# Nanobody variants against the RelE toxin from Thermoplasmatales

Target, RelE toxin: MPDNEVKWTKTTVRFLKKMKSVGVENILKNMMIISKNPFHYIKRLRGVPLYSLRTGKYRVIMSIEREKLVIFVIEVGNRKNVYDDL

Starting nanobody (both chains are numbered sequentially): QVKLQQSGGGLVQPGGSLRLSCAASESIDDITNTGWYRQAPGNQRELVATIYIKDITIYADSVKGRFTISRDNAKNTVYLQMNNLEPGDTAVYYCNLQAVPDDDYSDSYWGQGTQVTVSS

Predicted complex (target, then binder):
Amino acid sequence: MPDNEVKWTKTTVRFLKKMKSVGVENILKNMMIISKNPFHYIKRLRGVPLYSLRTGKYRVIMSIEREKLVIFVIEVGNRKNVYDDL
Amino acid sequence: QVKLQQSGGGLVQPGGSLRLSCAASESIDDITNTGWYRQAPGNQRELVATIYIKDITIYADSVKGRFTISRDNAKNTVYLQMNNLEPGDTAVYYCNLQAVPDDDYSDSYWGQGTQVTVSS
């Protein structure tokens, strides 16, 4: 199957730059896995067409465009804050 | 407009080594990652290796332990050292750079491709 392209916003990249490297590496490795087969490893958020990935103390919020083979990373943050903001 | 200059491909025997280079024409702020993809005839393009912010590297399983990605930020250049090359590594290798220009989503920039041929 073709891989989904993962796209980031400037805000999400800035957050990643401030994180500890091991946390960034975990997010990136999980996004690689998700890009190949997205729906085995993520949870759909209630009431919105968005998905979350939990890794360590962090959560990644994303939109998945199946027909375009693109995953948009909308938000990266601490689990407590990211989930509450939605 | 950023241009990516690739170099370093060629013909090599199995077990040999090559080093690919990809130089960006200018310094780019907010680069997310730079890396290498490859495409053999009749196949889909596949990720080979990418280096992200904080020098975090990700490799395809098929090249782990044989290929090493690195970068020299002073030269705006990314390298792929390819050791123990196998016939299955034969492909056109494309440099890819992803950056976030403003408050939009990231964009990809692609090199023109470099042929690597591993043949006995």
């Amino acid at each position: 199957m073709p891989d989904n392209e993962v796209k980031w916003t400037k805000t999400t990249v800035r957050f990643l730059k401030k994180m500890k490297s091991v946390g960034v590496e975990n997010i990136l490795k999980n996004m690689m896995i998700i890009s190949k087969n997205p729906f085995h490893y993520i949870k759909r958020l209630r009431g919105v067409p968005l998905y979350s990935l939990r890794t360590g103390k962090y959560r990644v919020i994303m939109s998945i465009e199946r027909e375009k083979l693109v995953i948009f990373v909308i938000e990266v943050g601490n689990r407590k804050n990211v989930y509450d903001d939605l | 407009q950023v241009k990516l200059q690739q170099s370093g491909g060629g013909l090599v025997q199995p077990g040999g080594s090559l080093r690919l280079s990809c130089a960006a024409s200018e310094s780019i702020d907010d680069i997310t990652n730079t890396g290498w993809y490859r495409q053999a005839p009749g196949n889909q393009r596949e990720l080979v290796a990418t280096i992200y912010i904080k020098d975090i590297t990700i490799y395809a399983d098929s090249v782990k332990g044989r290929f090493t990605i690195s970068r020299d930020n002073a030269k705006n250049t990314v390298y792929l050292q390819m050791n123990n090359l196998e016939p299955g590594d034969t492909a056109v290798y494309y440099c890819n750079l992803q950056a976030v220009p403003d408050d939009d989503y990231s964009d990809s920039y692609w090199g023109q491709g470099t042929q690597v041929t591993v043949s006995s």

All structures and outcomes here were predicted computationally, and none was confirmed by experiment.

## 1. V100I/Y105H

In the nanobody's CDR3, V100 rested on target T9 and K10, while Y105 lay against K7, T9 and F72. Replacing both was expected to hurt relative to the starting design, which remained the running best. I100 additionally reached target V13, but H105 kept only F72. The smaller, more polar ring may have covered this patch poorly, though either replacement could have been responsible.

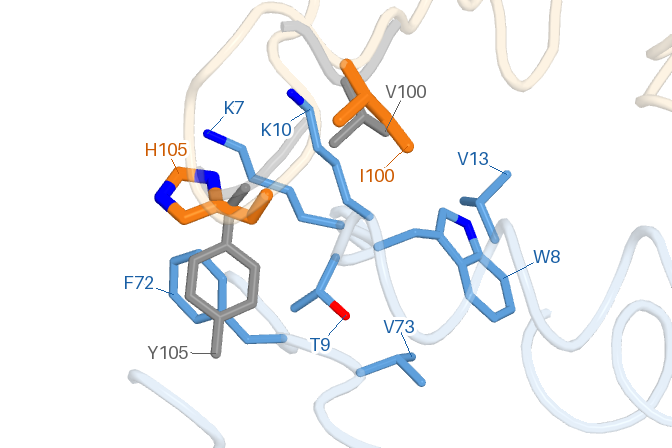
V100I/Y105H near target K7, T9, K10, V13 and F72, with old side chains gray, new ones orange and target residues blue. Throughout, dashed lines are the polar contacts of just the one model drawn; some don't hold up in repeat predictions, and the text doesn't count them.

## 2. I56V/D102T

I56 in CDR2 sat against V24, E25 and L28 on a target helix, and D102 in CDR3 only grazed target K10. The pair was a predicted loss. V56 kept the same partners, but nanobody K54 slipped off target V24, and T102 made no lasting contact. Looser helix packing or the loss of an acid near a lysine could have explained it.

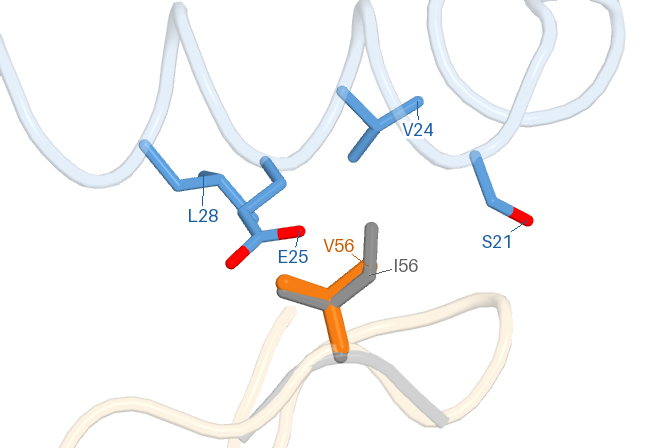
I56V beside target S21, V24, E25 and L28.

## 3. D30A

D30 in CDR1 formed salt bridges with target K10 and K17. Alanine here was expected to reduce affinity. It merely brushed K17, and framework Q44 also lost target P2. The likely cost was leaving the helix's lysines without this negative partner.

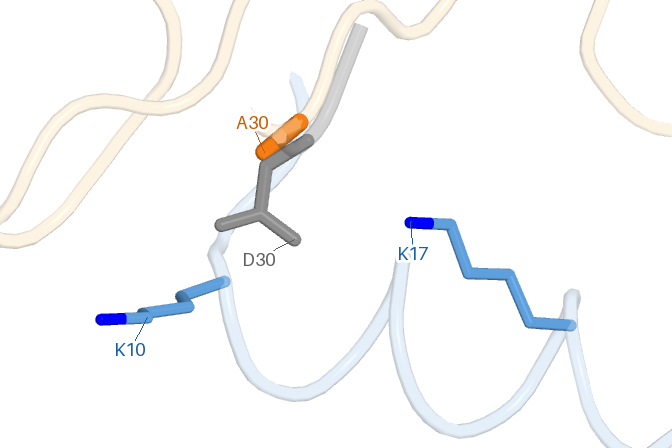
D30A with target K10 and K17.

## 4. Y52W/S106G

Y52 in CDR2 leaned on target L28, while S106 in CDR3 hydrogen-bonded to the target's W8 backbone through both its own backbone and its side chain. This variant scored below the running best.

W52 kept L28 and reached W8, but G106 lost the hydrogen bonds. Nanobody T32, K54 and I56 also lost target W8, V24 and L28, respectively. The bulky indole may have displaced its neighbors, or glycine may have loosened the loop.

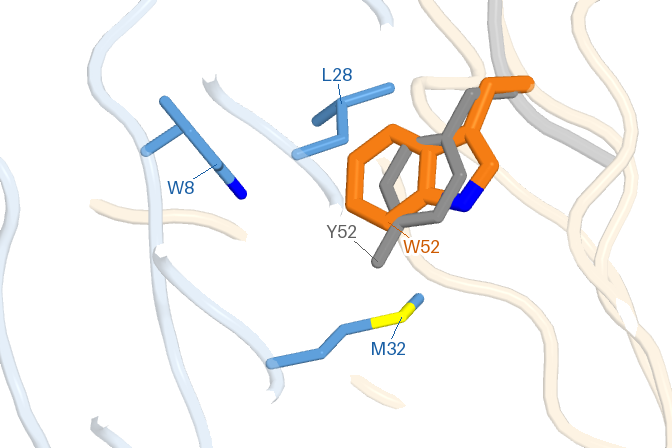
Y52W among target W8, L28 and M32.

## 5. D104Q

D104 in CDR3 had only glancing contact with target W8, T9 and K10. Glutamine left predicted binding about the same and was not adopted. It stayed equally peripheral, suggesting that the charge here mattered little. Nanobody D30 lost its salt bridge to target K17 at no apparent cost.

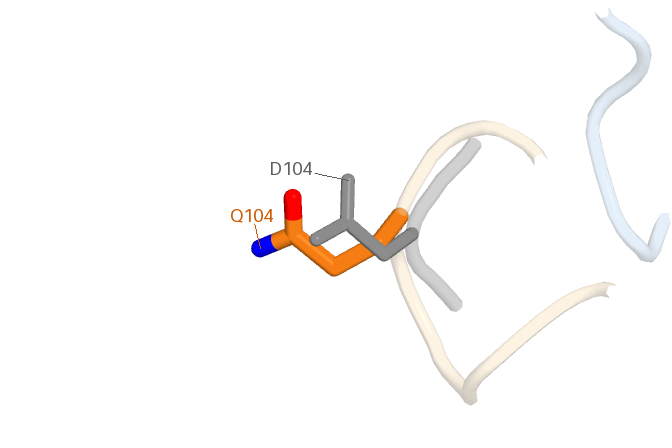
D104Q, with no target residue near enough to draw.

## 6. Q98F

Q98 in CDR3 skimmed target V6, K7 and W8. Phenylalanine was predicted to impair binding severely, and the complex could no longer be modelled reliably. Light contact evidently did not guarantee spare room: a rigid ring may have crowded the target strand or disturbed CDR3.

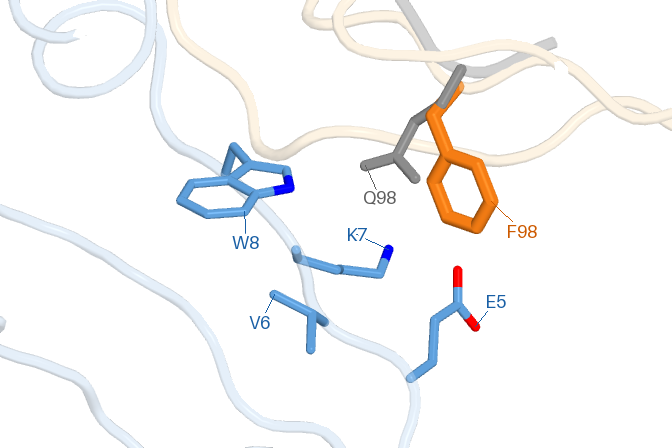
Q98F next to target E5, V6, K7 and W8.

## 7. V100Q/S108K

Nanobody V100 covered target T9 and K10, and S108, further along CDR3, hydrogen-bonded to target E5. The result was a large predicted loss, with no trustworthy binding geometry. Glutamine may have been too polar for the valine's site, or lysine too long to replace the serine despite the acid nearby. Their effects could not be separated.

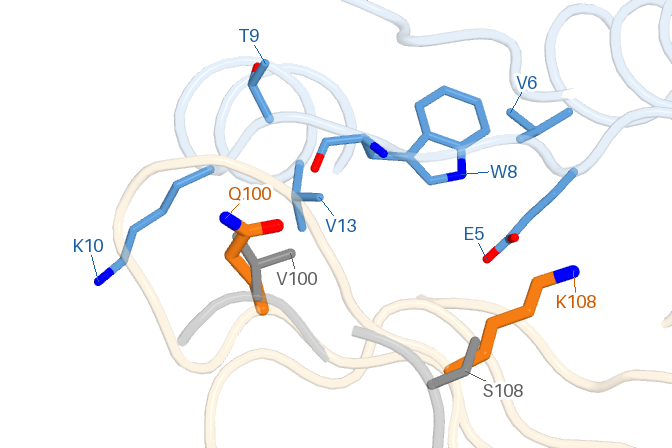
V100Q/S108K with target E5, V6, W8, T9, K10 and V13.

## 8. S106E

Nanobody S106 held the backbone of target W8 through hydrogen bonds. Glutamate was expected to hurt, and the nanobody's placement became uncertain. Since the glycine-containing variant had also fared worse, this site plausibly favored a small hydroxyl side chain that could donate a hydrogen bond.

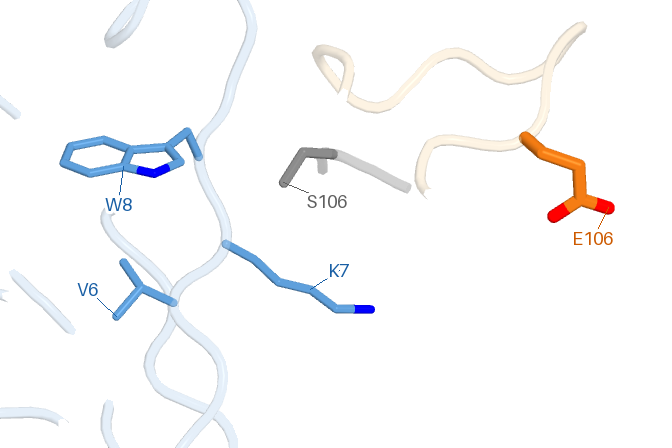
S106E, overlaid on the earlier design's pose, by target V6, K7 and W8.

## 9. D104S

This replacement returned to nanobody D104, at the fringe of target W8, T9 and K10. Serine scored level with the running best and was not kept. Its contacts remained faint, although framework Q44 picked up target M1. Like glutamine, it suggested that simply removing the charge achieved little.

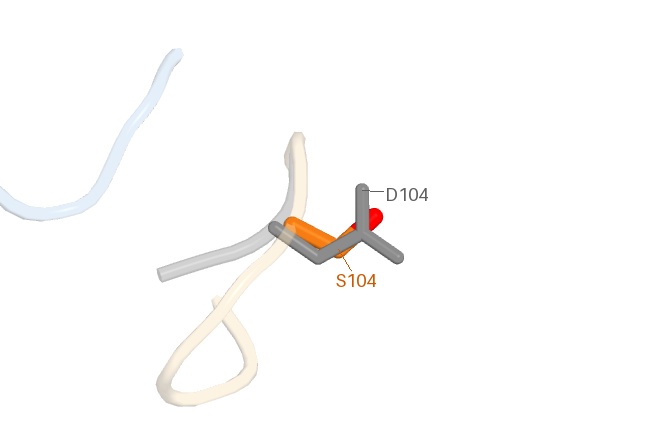
D104S, with no target residue within drawing range.

## 10. Y52V/Y105F

Nanobody Y52 touched target L28, and Y105 touched K7, T9 and F72. Changing both tyrosines was expected to reduce affinity sharply. No dependable pose emerged. Valine removed a whole ring whereas phenylalanine removed only a hydroxyl, making position 52 the likelier cause, though it was not tested alone.

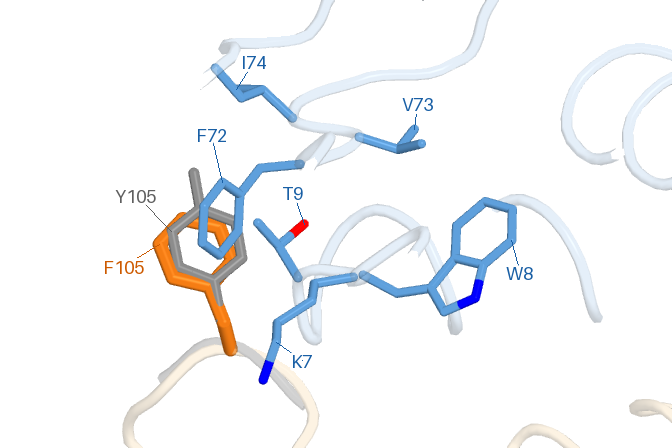
Y105F near target K7, W8, T9, F72 and I74.

## 11. Y105I

Here nanobody Y105, lying across target K7, T9 and F72, was replaced alone. Isoleucine was predicted to make little difference, so tyrosine stayed. I105 kept K7 and F72 but gave up T9, while nanobody T32 gained target V13. A sizeable hydrophobic side chain apparently sufficed without being aromatic.

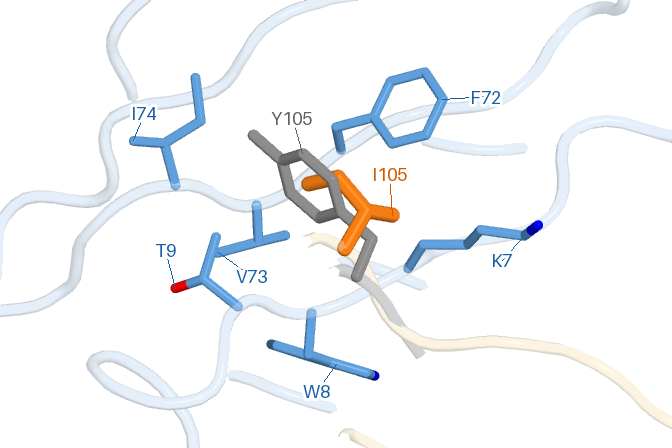
Y105I near target K7, W8, T9, F72 and I74.

## 12. D30E

Nanobody D30, paired with target K10 and K17, was lengthened to glutamate. Predicted affinity was essentially unchanged, and aspartate was retained. E30 bridged only to K17. Set beside the alanine result, this suggested that having an acid here mattered more than engaging both lysines.

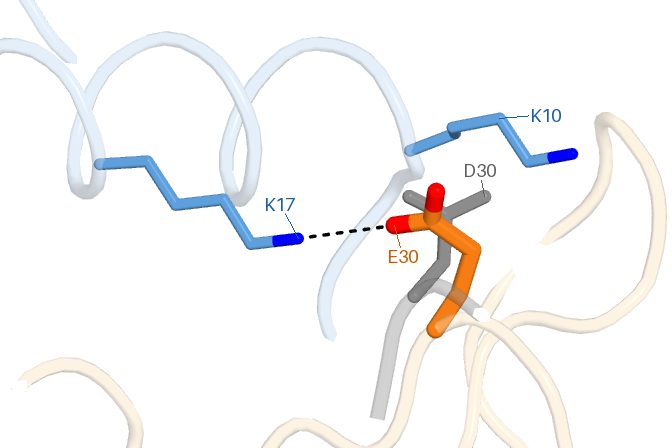
D30E with target K10 and K17.

## 13. I53L/Y105V

I53 in CDR2 nestled against target L16 and K17, while nanobody Y105 covered K7, T9 and F72. The variant scored far below the running best, and its docking was too uncertain to interpret. Leucine's different branching may have fitted the helix poorly, or valine may have been too short to do what isoleucine had done at 105.

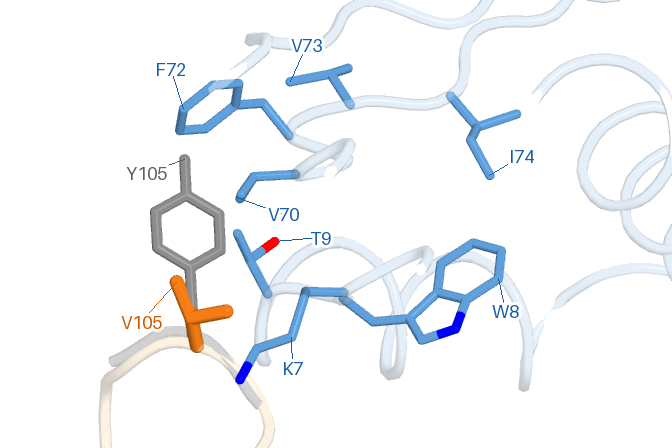
Y105V near target K7, W8, T9, V70 and F72.

## 14. I56V

Nanobody I56, against target V24, E25 and L28, was now shortened on its own. This was predicted to impair binding. V56 kept its partners, but nanobody K54 again lost target V24, while V100 lost T9 and Q44 lost P2. Isoleucine's extra carbon probably helped seat CDR2 on the helix, and its removal could have accounted for variant 2 as well.

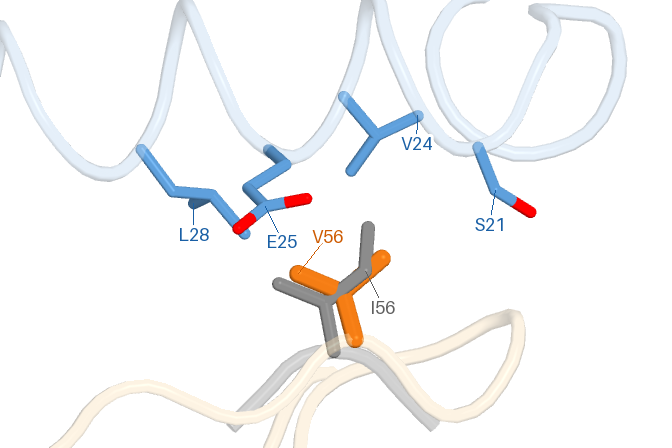
I56V beside target S21, V24, E25 and L28.

## 15. D104G

Nanobody D104, still only brushing target W8, T9 and K10, was replaced by glycine. This was a predicted gain, and the variant became the running best.

G104 itself hardly met the target, but nanobody S106 gained a backbone hydrogen bond to target K7, and D107 formed a salt bridge with the same lysine. Because glutamine and serine had been neutral, the likely explanation was glycine's backbone freedom, which could let CDR3 settle against the target strand.

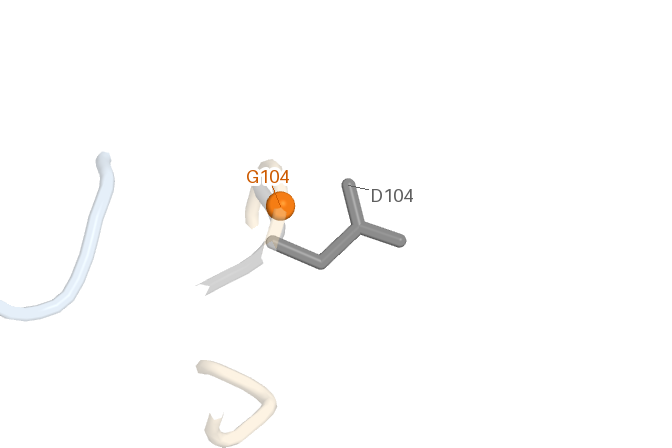
D104G, with no target residue close enough to show.

## 16. T32V/I58F

In the D104G design, T32 in CDR1 touched target W8 and V13, and I58 in CDR2 touched L28, K29 and M32. The two replacements were expected to enhance affinity and were carried forward in the new running best.

V32 kept W8 but not V13, while F58 retained the isoleucine's partners and added E25. The ring may have covered more of the helix, and valine may have offered tryptophan a less polar neighbor. Neither could be credited separately.

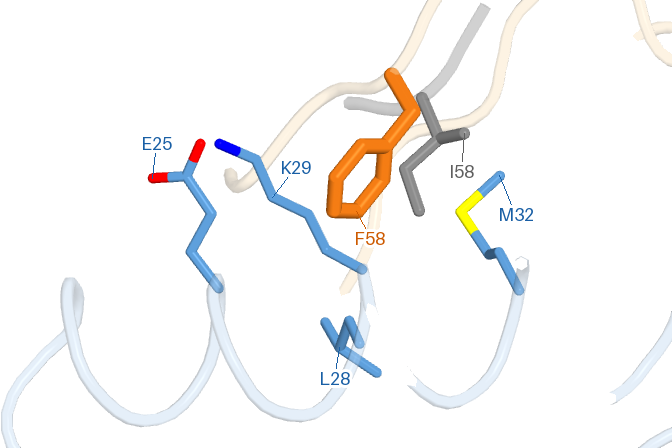
I58F along target E25, L28, K29 and M32.

## 17. D107G

D107 in CDR3 formed a salt bridge with target K7 but also lay close to the like-charged E5. Glycine scored below the running best, so aspartate stayed.

G107 had no persistent contact. Nanobody I53, F58 and Y105 lost target V13, E25 and W8, respectively, although D30 regained its bridge to K17. The attraction to K7 probably outweighed the repulsion from E5, and a second glycine may also have left the loop too mobile.

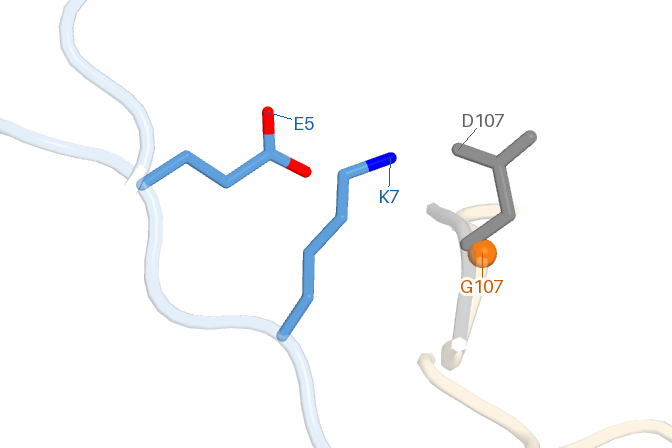
D107G with target E5 and K7.

## What the target wants from a binder

The best design was variant 16, carrying T32V/I58F/D104G. It scored far above the start and had a confidently predicted interface.

Final nanobody: QVKLQQSGGGLVQPGGSLRLSCAASESIDDIVNTGWYRQAPGNQRELVATIYIKDITFYADSVKGRFTISRDNAKNTVYLQMNNLEPGDTAVYYCNLQAVPDDGYSDSYWGQGTQVTVSS

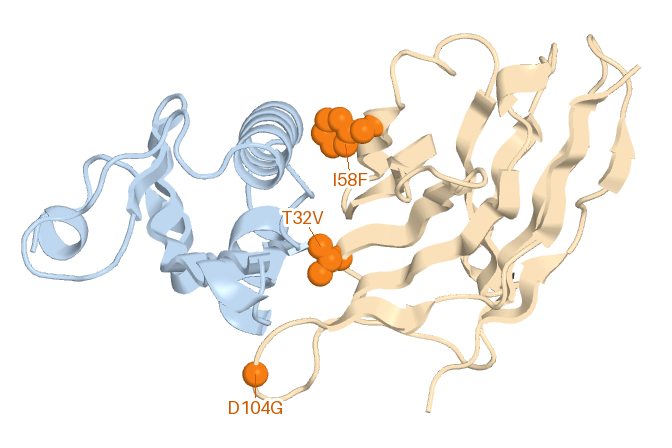
The final complex, with the target pale blue, the nanobody pale orange and side chains that differ from the start as orange spheres.

On the target's helices, the predictions favored well-fitted hydrophobic side chains from CDR2: I53 against V13, L16 and K17, Y52 against L28, I56 against V24, E25 and L28, and F58 from E25 to M32. Nanobody K54 added hydrogen bonds to the backbone of target K17 and M19.

Along target E5 to K10, they favored small polar residues, with nanobody S106 bonding to K7 and W8 and S108 to E5, plus a flexible glycine at 104. Nonpolar cover came from nanobody V32 on W8, V100 on T9 and K10, and tyrosine or isoleucine at 105 on K7 and F72. The target's lysines were best met by acids: aspartate or glutamate at 30 for K10 or K17, and D107 for K7. Nanobody D102 also paired with K10 in the final model.

The predictions argued against stripping the acids at 30 or 107, shortening I56, or introducing phenylalanine at 98 or glutamate at 106. The tested replacements at 52, 53, 100, 102 and 108 also warranted caution, though they scored poorly only as parts of pairs and were never isolated.